User: The target is the acyl carrier protein MmyA from Actinomycetes, and the binder is an antibody Fv.
Target sequence: MTESTVARIIAIICEHFDTGDTEVSAATDFESLEFDSLVLVELAVILTREFGVEVTDDELADGRTIGEAAAVVARKSTALAR
Starting binder, heavy and light chains: VH: EVQLVESGGGLVQPGRSLRLSCAASGFTFSDYFMHWVRQVPGKGLEWVSGITDKGKPIGYVKSVKGRFTISRDNAKNSLYLQMNSLRAEDTALYYCVKLGSDLWDGEDGDSWGQGTLVTVSS VL: DIQMTQSPSTLSASVGDRVTITCRASQSVADLLAWYQQKPGKAPKFLIYKASTLQRGTPSRFSGSGDGTEFSLTISSLQPDDFATYYCLELWSVPQTFGQGTKVEIK

In silico complex, binder last:
């Protein structure tokens, strides 16, 4: 579900990337984590592997938040289970 | 059976420190985010802090930021709250919490400890 | 920080009544909203997550609705076990924020 997907994405981000002093929540945008386009490509690859649905860097770009990324993953996971 | 047992509360003077502990059993502690929630007797609930399964603090409520530090030791199945520079408004019952809404569809539900009382008074 | 405004603060009702408790967020929290029940001397009990999904074991007379900034908890036919204080919690931001609580009392 969206809530469990948020927590899993936070865990992934904190394990694989440097978040510095930035607090991490659904409200956190990737820009505030200083994630550039190369980091977003890497994150998209990790999320695709971990959730078994295709996640693209375009879906993580343009000021999107962790909560919005979780919604994309949850929506695609629900559609795949159909 | 999931159990969360808090300890380390007590009566302390303002400006002093306490360290709260929470011993966890009955589940794979290292798989879960953990939280501290406090409640002034007769009042509402306040989220204090949370920590990821790998030990990264999620954040703190504004009134305790810079004074309190959440930590965990997965080898000991333990959650901690270091509370420095205590103030009267920190007086509360402190709960150790595994929130059911964090990582799954709520199937296991919440697990809350009994709470440990912290009283900050001159 | 997100402010959660819960209303009413106290609600007097009789067994069998339909009761509704509301929570308003100062900004969108999407559907990351949970409801808790607390009885005196006990830890809170988790009722609803993702605004509207009942936790396993929550009686079907409980329902949740809302998305964004406005949420409600409804008890379709109040039972004696339901006299308690109810809290909403937003999980969108840090700090996570509880509502102030709604005490449901016997009339």
């Amino acid at each position: 579900m969206t809530e469990s997907t948020v927590a899993r994405i936070i865990a992934i981000i904190c394990e694989h990337f440097d978040t510095g002093d930035t607090e991490v929540s659904a409200a956190t945008d990737f820009e505030s984590l200083e994630f550039d386009s190369l980091v977003l490509v890497e994150l998209a690859v990790i999320l695709t592997r971990e959730f078994g649905v295709e996640v693209t860097d375009d879906e993580l770009a343009d000021g999107r938040t962790i909560g919005e990324a979780a919604a994309v993953v949850a929506r695609k996971s629900t559609a795949l289970a159909r | 059976e999931v159990q969360l047992v808090e300890s380390g509360g007590g009566l302390v003077q303002p400006g002093r420190s306490l360290r709260l502990s929470c011993a966890a059993s009955g589940f794979t502690f290292s798989d879960y985010f953990m939280h501290w929630v406090r409640q002034v007797p007769g009042k509402g609930l306040e989220w204090v802090s949370g920590i990821t399964d790998k030990g990264k603090p999620i954040g703190y409520v504004k009134s305790v930021k810079g004074r309190f530090t959440i930590s965990r030791d997965n080898a000991k199945n333990s959650l901690y709250l270091q509370m420095n520079s205590l103030r009267a408004e920190d007086t509360a019952l402190y709960y150790c919490v595994k929130l059911g809404s964090d990582l799954w569809d709520g199937e296991d539900g919440d697990s809350w400890g009994q709470g440990t009382l912290v009283t900050v008074s001159s | 920080d997100i402010q959660m405004t819960q209303s009413p603060s106290t609600l007097s009702a009789s067994v069998g009544d339909r009761v509704t408790i509301t929570c308003r967020a100062s900004q969108s929290v999407a559907d990351l909203l949970a409801w808790y029940q607390q009885k005196p001397g006990k830890a809170p009990k988790f009722l609803i997550y993702k605004a509207s999904t009942l936790q396993r074991g929550t009686p079907s007379r409980f329902s949740g609705s809302g998305d964004g900034t406005e949420f409600s908890l409804t008890i379709s036919s109040l039972q004696p076990d339901d006299f308690a204080t109810y809290y909403c919690l937003e999980l969108w931001s840090v700090p996570q924020t509880f509502g102030q609580g709604t005490k449901v009392e016997i009339k």
Everything said here about structure or binding is a model's computed prediction, and no experiment has tested it. Counting residues sequentially along each chain, does light-chain L33->Q + K50->W weaken or strengthen the predicted grip on the target?

Expert: It weakens it, by a large margin in the prediction. L33 sits in CDR-L1 and K50 in CDR-L2, and neither has a steady contact with the target beforehand. With Q33 and W50 the model no longer settles on a reliable placement, so the contacts don't explain the drop, and the two replacements can't be told apart. The starting design remains the current lead.

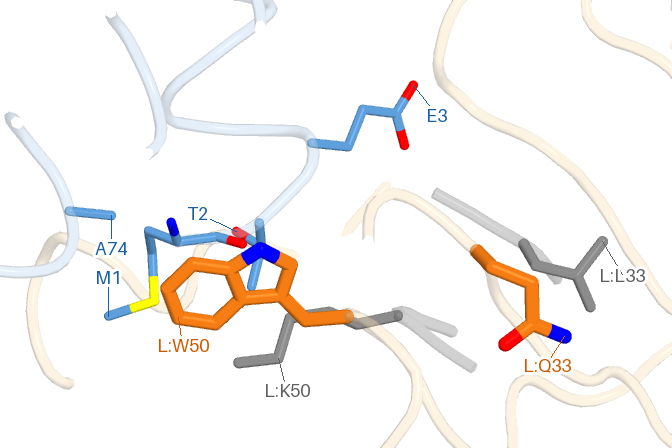
Close-up of light-chain L33->Q + K50->W near target residues M1, T2, E3 and A74, with the old side chains in gray, the new ones in orange and the target in blue. The close-ups each come from a single predicted structure, whose polar contacts are dashed; the text counts only contacts that most of the models share.

User: Up, down or flat: how does heavy-chain K56->H + light-chain L32->V affect predicted binding?

Expert: Down, and far down, in the model's estimate. In the current lead, heavy-chain K56 in CDR-H2 lies against the target's C14, and its side chain hydrogen-bonds to T19 and to the backbone of G20. Light-chain L32 in CDR-L1 only grazes V6 and A26. The variant has no dependable pose. Histidine is shorter than lysine and may not reach the same partners, but L32->V changes too, so the blame can't be assigned. The lead stays as it was.

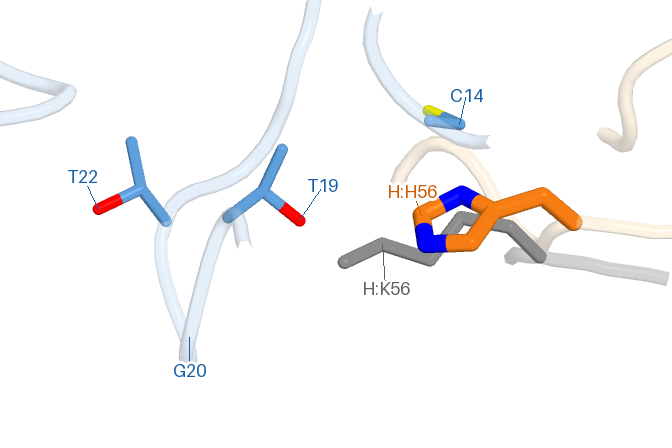
Close-up of heavy-chain K56->H near target residues C14, T19, G20 and T22.

User: Is predicted binding lower or higher after light-chain W92->F + V94->K?

Expert: Much lower, by prediction. Both residues sit in CDR-L3. W92 covers the target's A26, A27 and G67, while its backbone hydrogen-bonds to S25, A26 and A27. V94 rests against E23 and S25. None of this can be read reliably in the variant. Phenylalanine offers a smaller aromatic surface than tryptophan, which may matter, but this design doesn't separate it from the lysine. Neither replacement is kept.

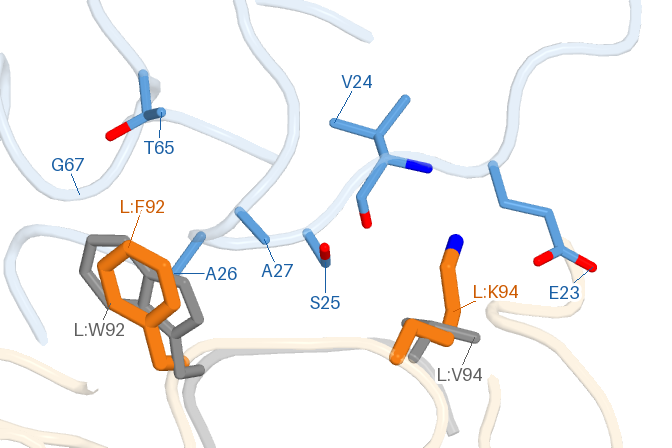
Close-up of light-chain W92->F + V94->K near target residues E23, V24, S25, A26, A27, T65 and G67.

User: Evaluate the effect of heavy-chain G59->N on predicted affinity.

Expert: Affinity is predicted to decrease sharply. G59, in CDR-H2, makes only a glancing contact with the target's E23, and the variant yields no trustworthy pose. Glycine has no side chain, so a likely reason is that asparagine adds bulk where there is little room for it. G59 stays in the current lead.

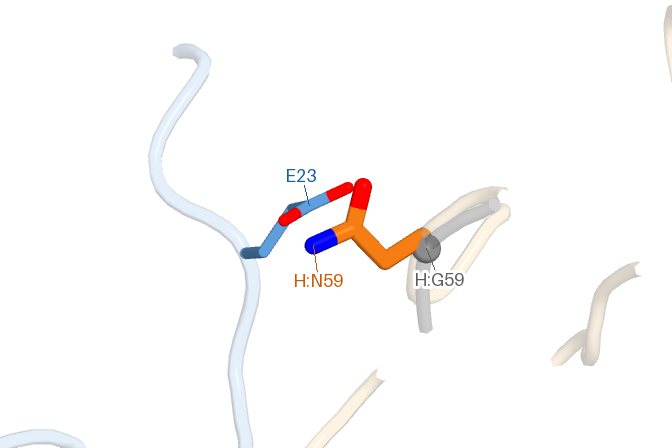
Close-up of heavy-chain G59->N, laid onto the earlier design's pose, near target residue E23.

User: What would you expect if heavy-chain L103->N + light-chain L33->Y were applied to the current lead?

Expert: Expect roughly unchanged binding, according to the model. Heavy-chain L103 in CDR-H3 lightly touches the target's S4, and N103 lightly touches T2 instead. Light-chain position 33 has no steady target contact as leucine or as tyrosine, though neighboring L32 now rests against V6. One weak contact replacing another fits a flat result. The pair isn't carried forward.

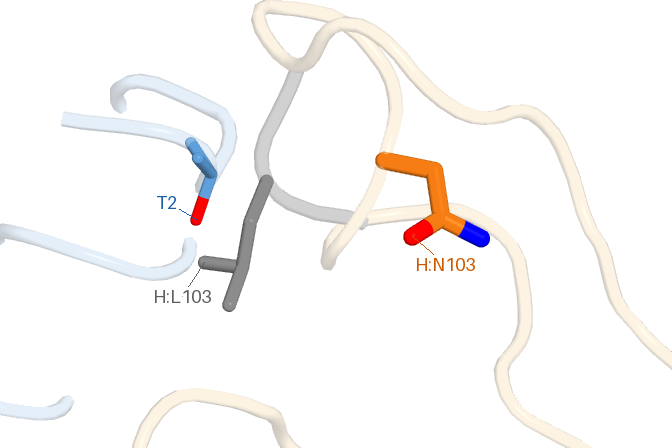
Close-up of heavy-chain L103->N, with the old binder laid onto the new pose, near target residue T2.

User: Does light-chain W92->F, this time alone, weaken or strengthen the predicted grip?

Expert: It weakens it greatly, again by prediction. V94 is untouched here, so losing W92 is enough by itself to cost the design its reliable pose. The backbone hydrogen bonds at this position don't require a tryptophan side chain, so the likelier loss is the broad ring surface over the target's A26, A27 and G67, which phenylalanine only partly replaces. W92 stays.

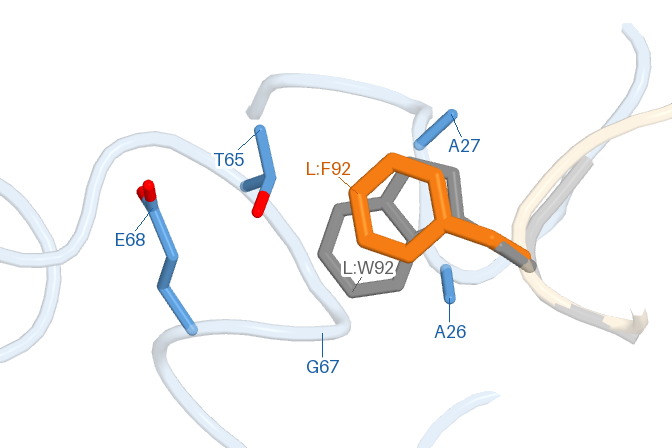
Close-up of light-chain W92->F near target residues A26, A27, T65, G67 and E68.

User: Up, down or flat for heavy-chain G59->D?

Expert: Down, with a large predicted loss. Aspartate would put a negative charge near the target's E23, which is also negative, and repulsion could contribute. Charge can't be the whole story, though, because neutral asparagine fares just as badly here. Any added side chain at this position seems unwelcome. No confident contacts remain to settle the matter, and the current lead keeps G59.

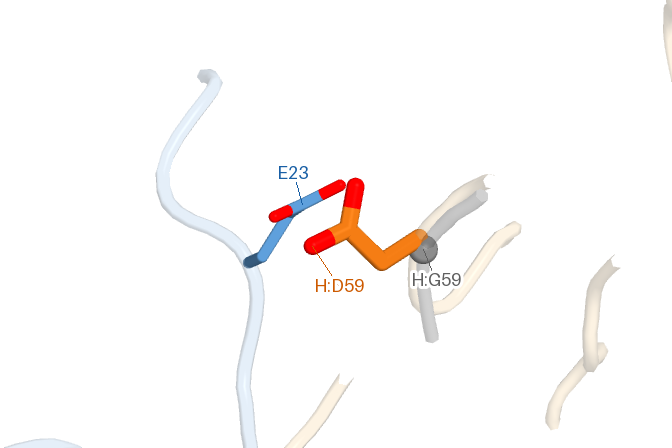
Close-up of heavy-chain G59->D, laid onto the earlier design's pose, near target residue E23.

User: Is predicted binding higher or lower after heavy-chain D53->Y?

Expert: Higher, a plain predicted gain. In CDR-H2, D53 merely brushes the target's A11, whereas Y53 lies firmly against it and its backbone hydrogen-bonds to E15. Nearby, T52 now contacts C14 and hydrogen-bonds to E15, and K54 adds a backbone hydrogen bond to E15. K56 loses its bond to T19. The likely benefit is swapping a negative charge near E15 for an aromatic surface. Y53 joins the current lead.

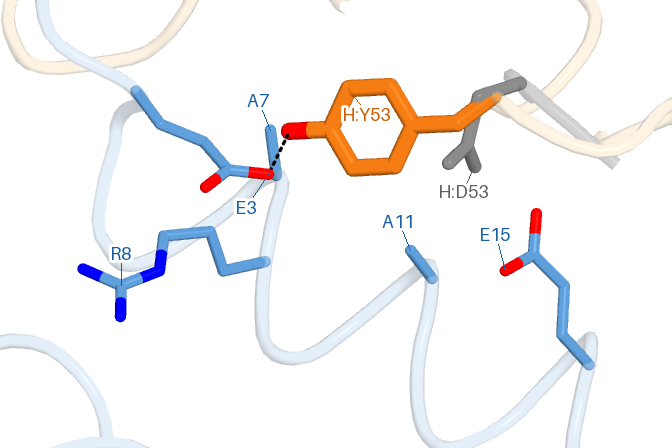
Close-up of heavy-chain D53->Y near target residues E3, A7, R8, A11 and E15.

User: Evaluate the effect of heavy-chain Y53->H on predicted affinity, starting from that new lead.

Expert: A large decrease in affinity is predicted. H53 still lies against the target's A11, but its backbone bond to E15 is gone, as are the E15 hydrogen bonds of T52 and K54. K56 regains its bonds to T19 and the backbone of G20, and L103 now meets A7. Those gains apparently don't make up for the lost E15 network. Y53 is retained.

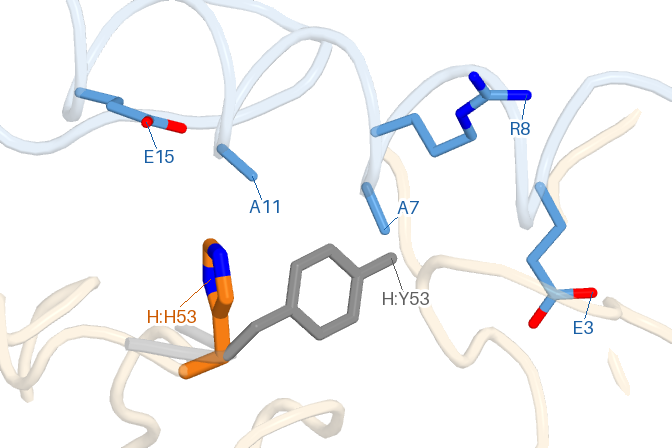
Close-up of heavy-chain Y53->H near target residues E3, A7, R8, A11 and E15.

User: What would you expect from heavy-chain T52->A?

Expert: Expect weaker binding; the predicted loss is clear but not among the largest. T52, in CDR-H2, touches the target's A11, C14 and E15 and hydrogen-bonds to E15. A52 has no steady contact, and the neighboring Y53 backbone bond to E15 disappears too. K56 recovers its bond to T19. Alanine's side chain can't hydrogen-bond, which probably accounts for part of the loss. T52 stays.

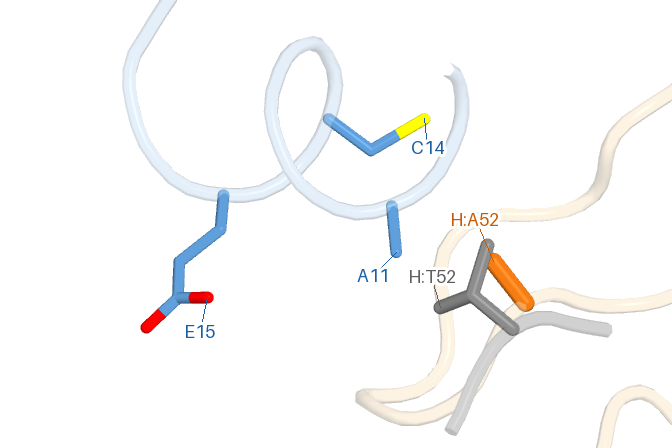
Close-up of heavy-chain T52->A near target residues A11, C14 and E15.

User: Does heavy-chain T52->I weaken or strengthen the predicted grip?

Expert: It weakens it severely in the prediction. I52 keeps contact with the target's C14 but not with A11 or E15, and the whole pose shifts. The backbone bonds from Y53 and K54 to E15 are lost, while K56 regains T19 and the backbone of G20. Isoleucine is bulkier than threonine and has no hydroxyl, so it can't restore the bond to E15. The current lead is unchanged.

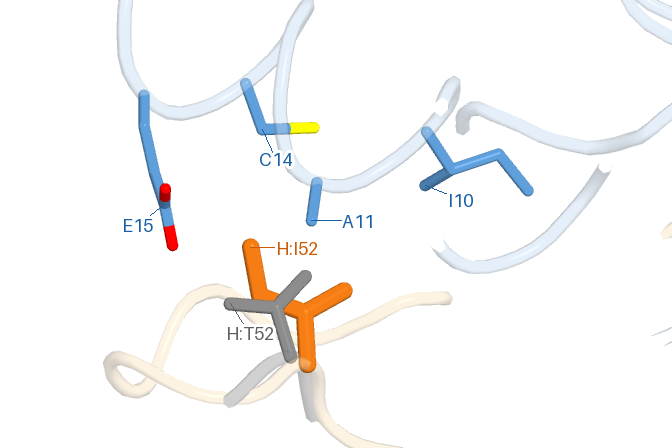
Close-up of heavy-chain T52->I near target residues I10, A11, C14 and E15.

User: Up, down or flat: heavy-chain D105->L?

Expert: Flat, as far as the model can tell. D105 in CDR-H3 has a faint contact with the target's M1, and L105 has an equally faint one with T2. With so little contact either way, even a change from charged to greasy would be expected to matter little. The replacement isn't adopted.

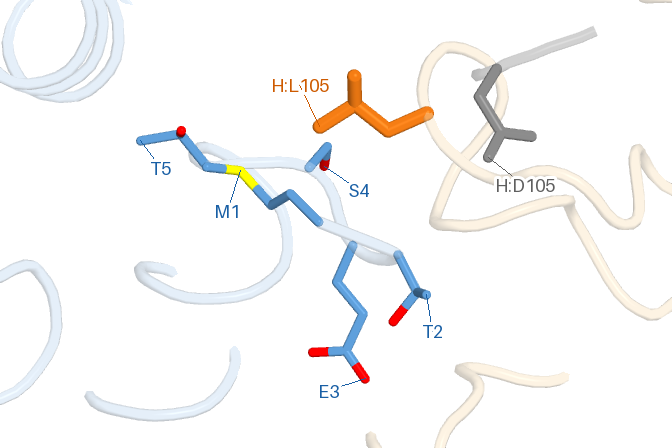
Close-up of heavy-chain D105->L near target residues M1, T2, E3, S4 and T5.

User: Is predicted binding lower or higher after light-chain P95->D?

Expert: Far lower, by prediction. P95 is in CDR-L3 and has no steady target contact of its own, so the contacts don't directly explain the result, and the variant has no reliable pose to inspect. One possibility is charge: neighboring V94 rests against the target's E23, and aspartate brings another negative group into that area. P95 is kept.

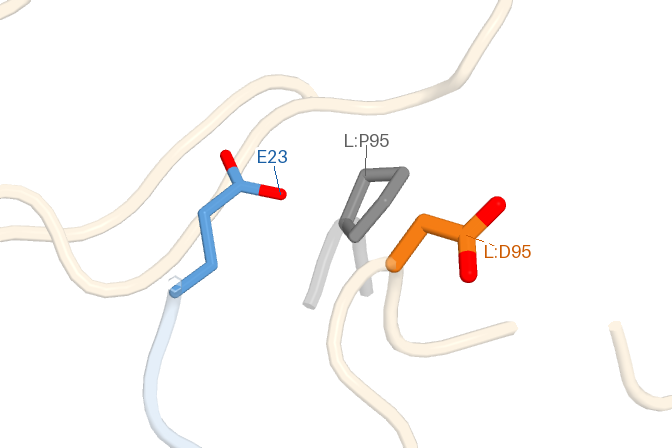
Close-up of light-chain P95->D near target residue E23.

User: Evaluate the effect of heavy-chain K56->V + L103->Q on predicted affinity.

Expert: Affinity is predicted to increase, plainly. In the current lead K56 only lies against the target's C14, while V56 meets both C14 and E15. In CDR-H3, L103 has no steady contact, and Q103 lightly touches S4. Valine's compact, greasy side chain plausibly suits C14, but the two replacements come together, so the credit can't be divided. Both enter the current lead.

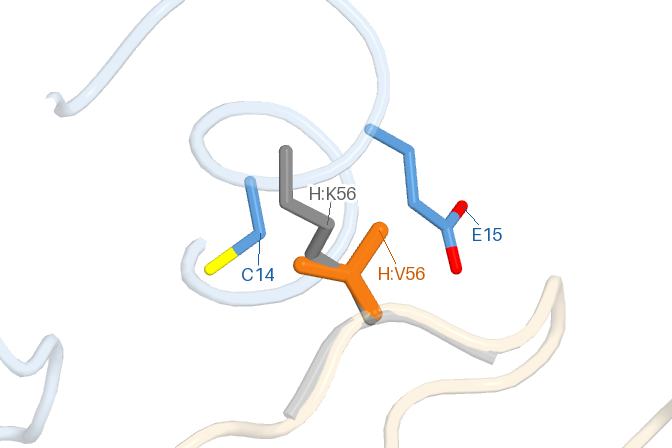
Close-up of heavy-chain K56->V near target residues C14 and E15.

User: What would you expect if heavy-chain Y53->A were applied to this lead?

Expert: Expect much weaker binding, on the model's reckoning. Y53 covers the target's A11, and its backbone hydrogen-bonds to E15. A53 does no more than graze E15, and T52 loses its contact with C14. Alanine is probably too small to fill the space the tyrosine ring occupies. Y53 stays.

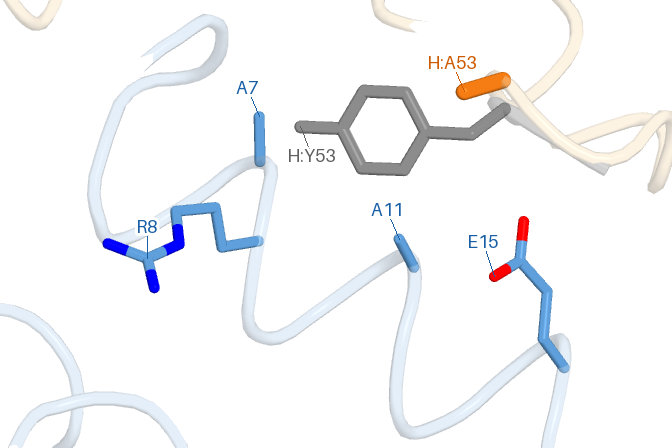
Close-up of heavy-chain Y53->A near target residues A7, R8, A11 and E15.

User: And heavy-chain T52->I, now that V56 and Q103 are in place: does it weaken or strengthen the predicted grip?

Expert: It weakens it, again by a wide predicted margin. I52 touches the target's A11 and E15, yet T52's hydrogen bond to E15 is gone, along with the backbone bonds from Y53 and K54. Heavy-chain F33 also loses I10. As before, a greasy side chain can't replace threonine's hydrogen bond. T52 is kept.

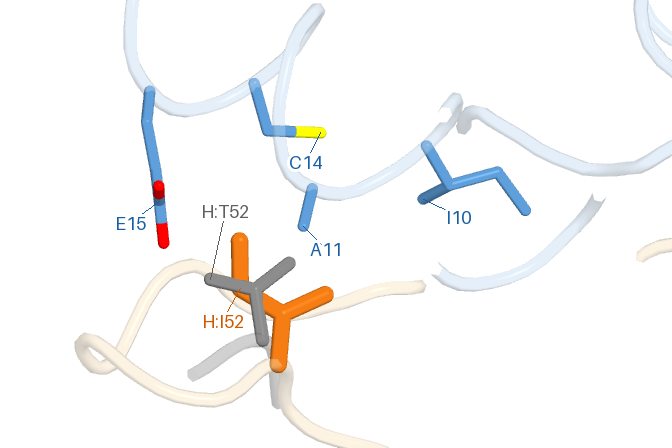
Close-up of heavy-chain T52->I near target residues I10, A11, C14 and E15.

User: Which design leads at the end, and what does this target want from a binder?

Expert: The best design is the start plus heavy-chain D53->Y, K56->V and L103->Q, and it is predicted to bind far better than the start.
Final binder, heavy and light chains: VH: EVQLVESGGGLVQPGRSLRLSCAASGFTFSDYFMHWVRQVPGKGLEWVSGITYKGVPIGYVKSVKGRFTISRDNAKNSLYLQMNSLRAEDTALYYCVKLGSDQWDGEDGDSWGQGTLVTVSS VL: DIQMTQSPSTLSASVGDRVTITCRASQSVADLLAWYQQKPGKAPKFLIYKASTLQRGTPSRFSGSGDGTEFSLTISSLQPDDFATYYCLELWSVPQTFGQGTKVEIK

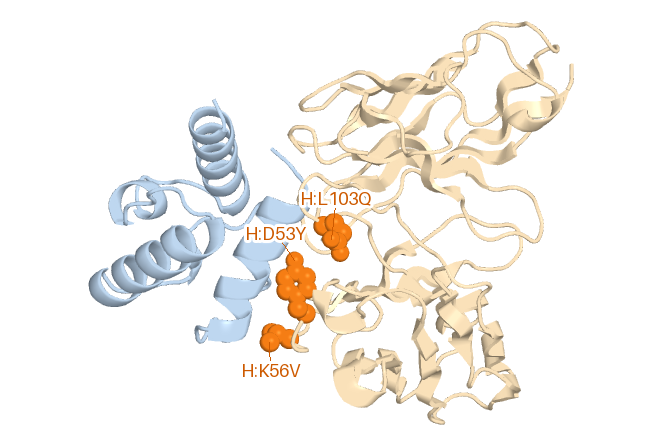
The whole final complex, with the target in pale blue, the binder in pale orange and the side chains that differ from the start as orange spheres.

The predictions favor a CDR-H2 that fits closely around the target's A11, C14 and E15. Position 53 wants tyrosine's large aromatic surface; aspartate, histidine and alanine all do worse. Position 52 wants threonine, small and able to hydrogen-bond to E15, since alanine and isoleucine both lose ground. Valine at 56 looks suitable against C14, though it was only tried alongside L103->Q. Position 59 should stay glycine.

On the light chain, W92 needs its full width over the target's A26, A27 and G67, and P95 is best left alone. V94 sits against E23 and S25, but its own importance is unproven, because lysine there was tried only with W92->F. Heavy-chain F33, against A7, I10 and A11, and K65, in a salt bridge with E23, also carry the final interface, though neither was varied.

Heavy-chain 103 and 105 look more tolerant, as their contacts are faint. Above all, avoid shrinking the aromatics at heavy-chain 53 and light-chain 92, and be wary of adding negative charge near the target's E15 and E23.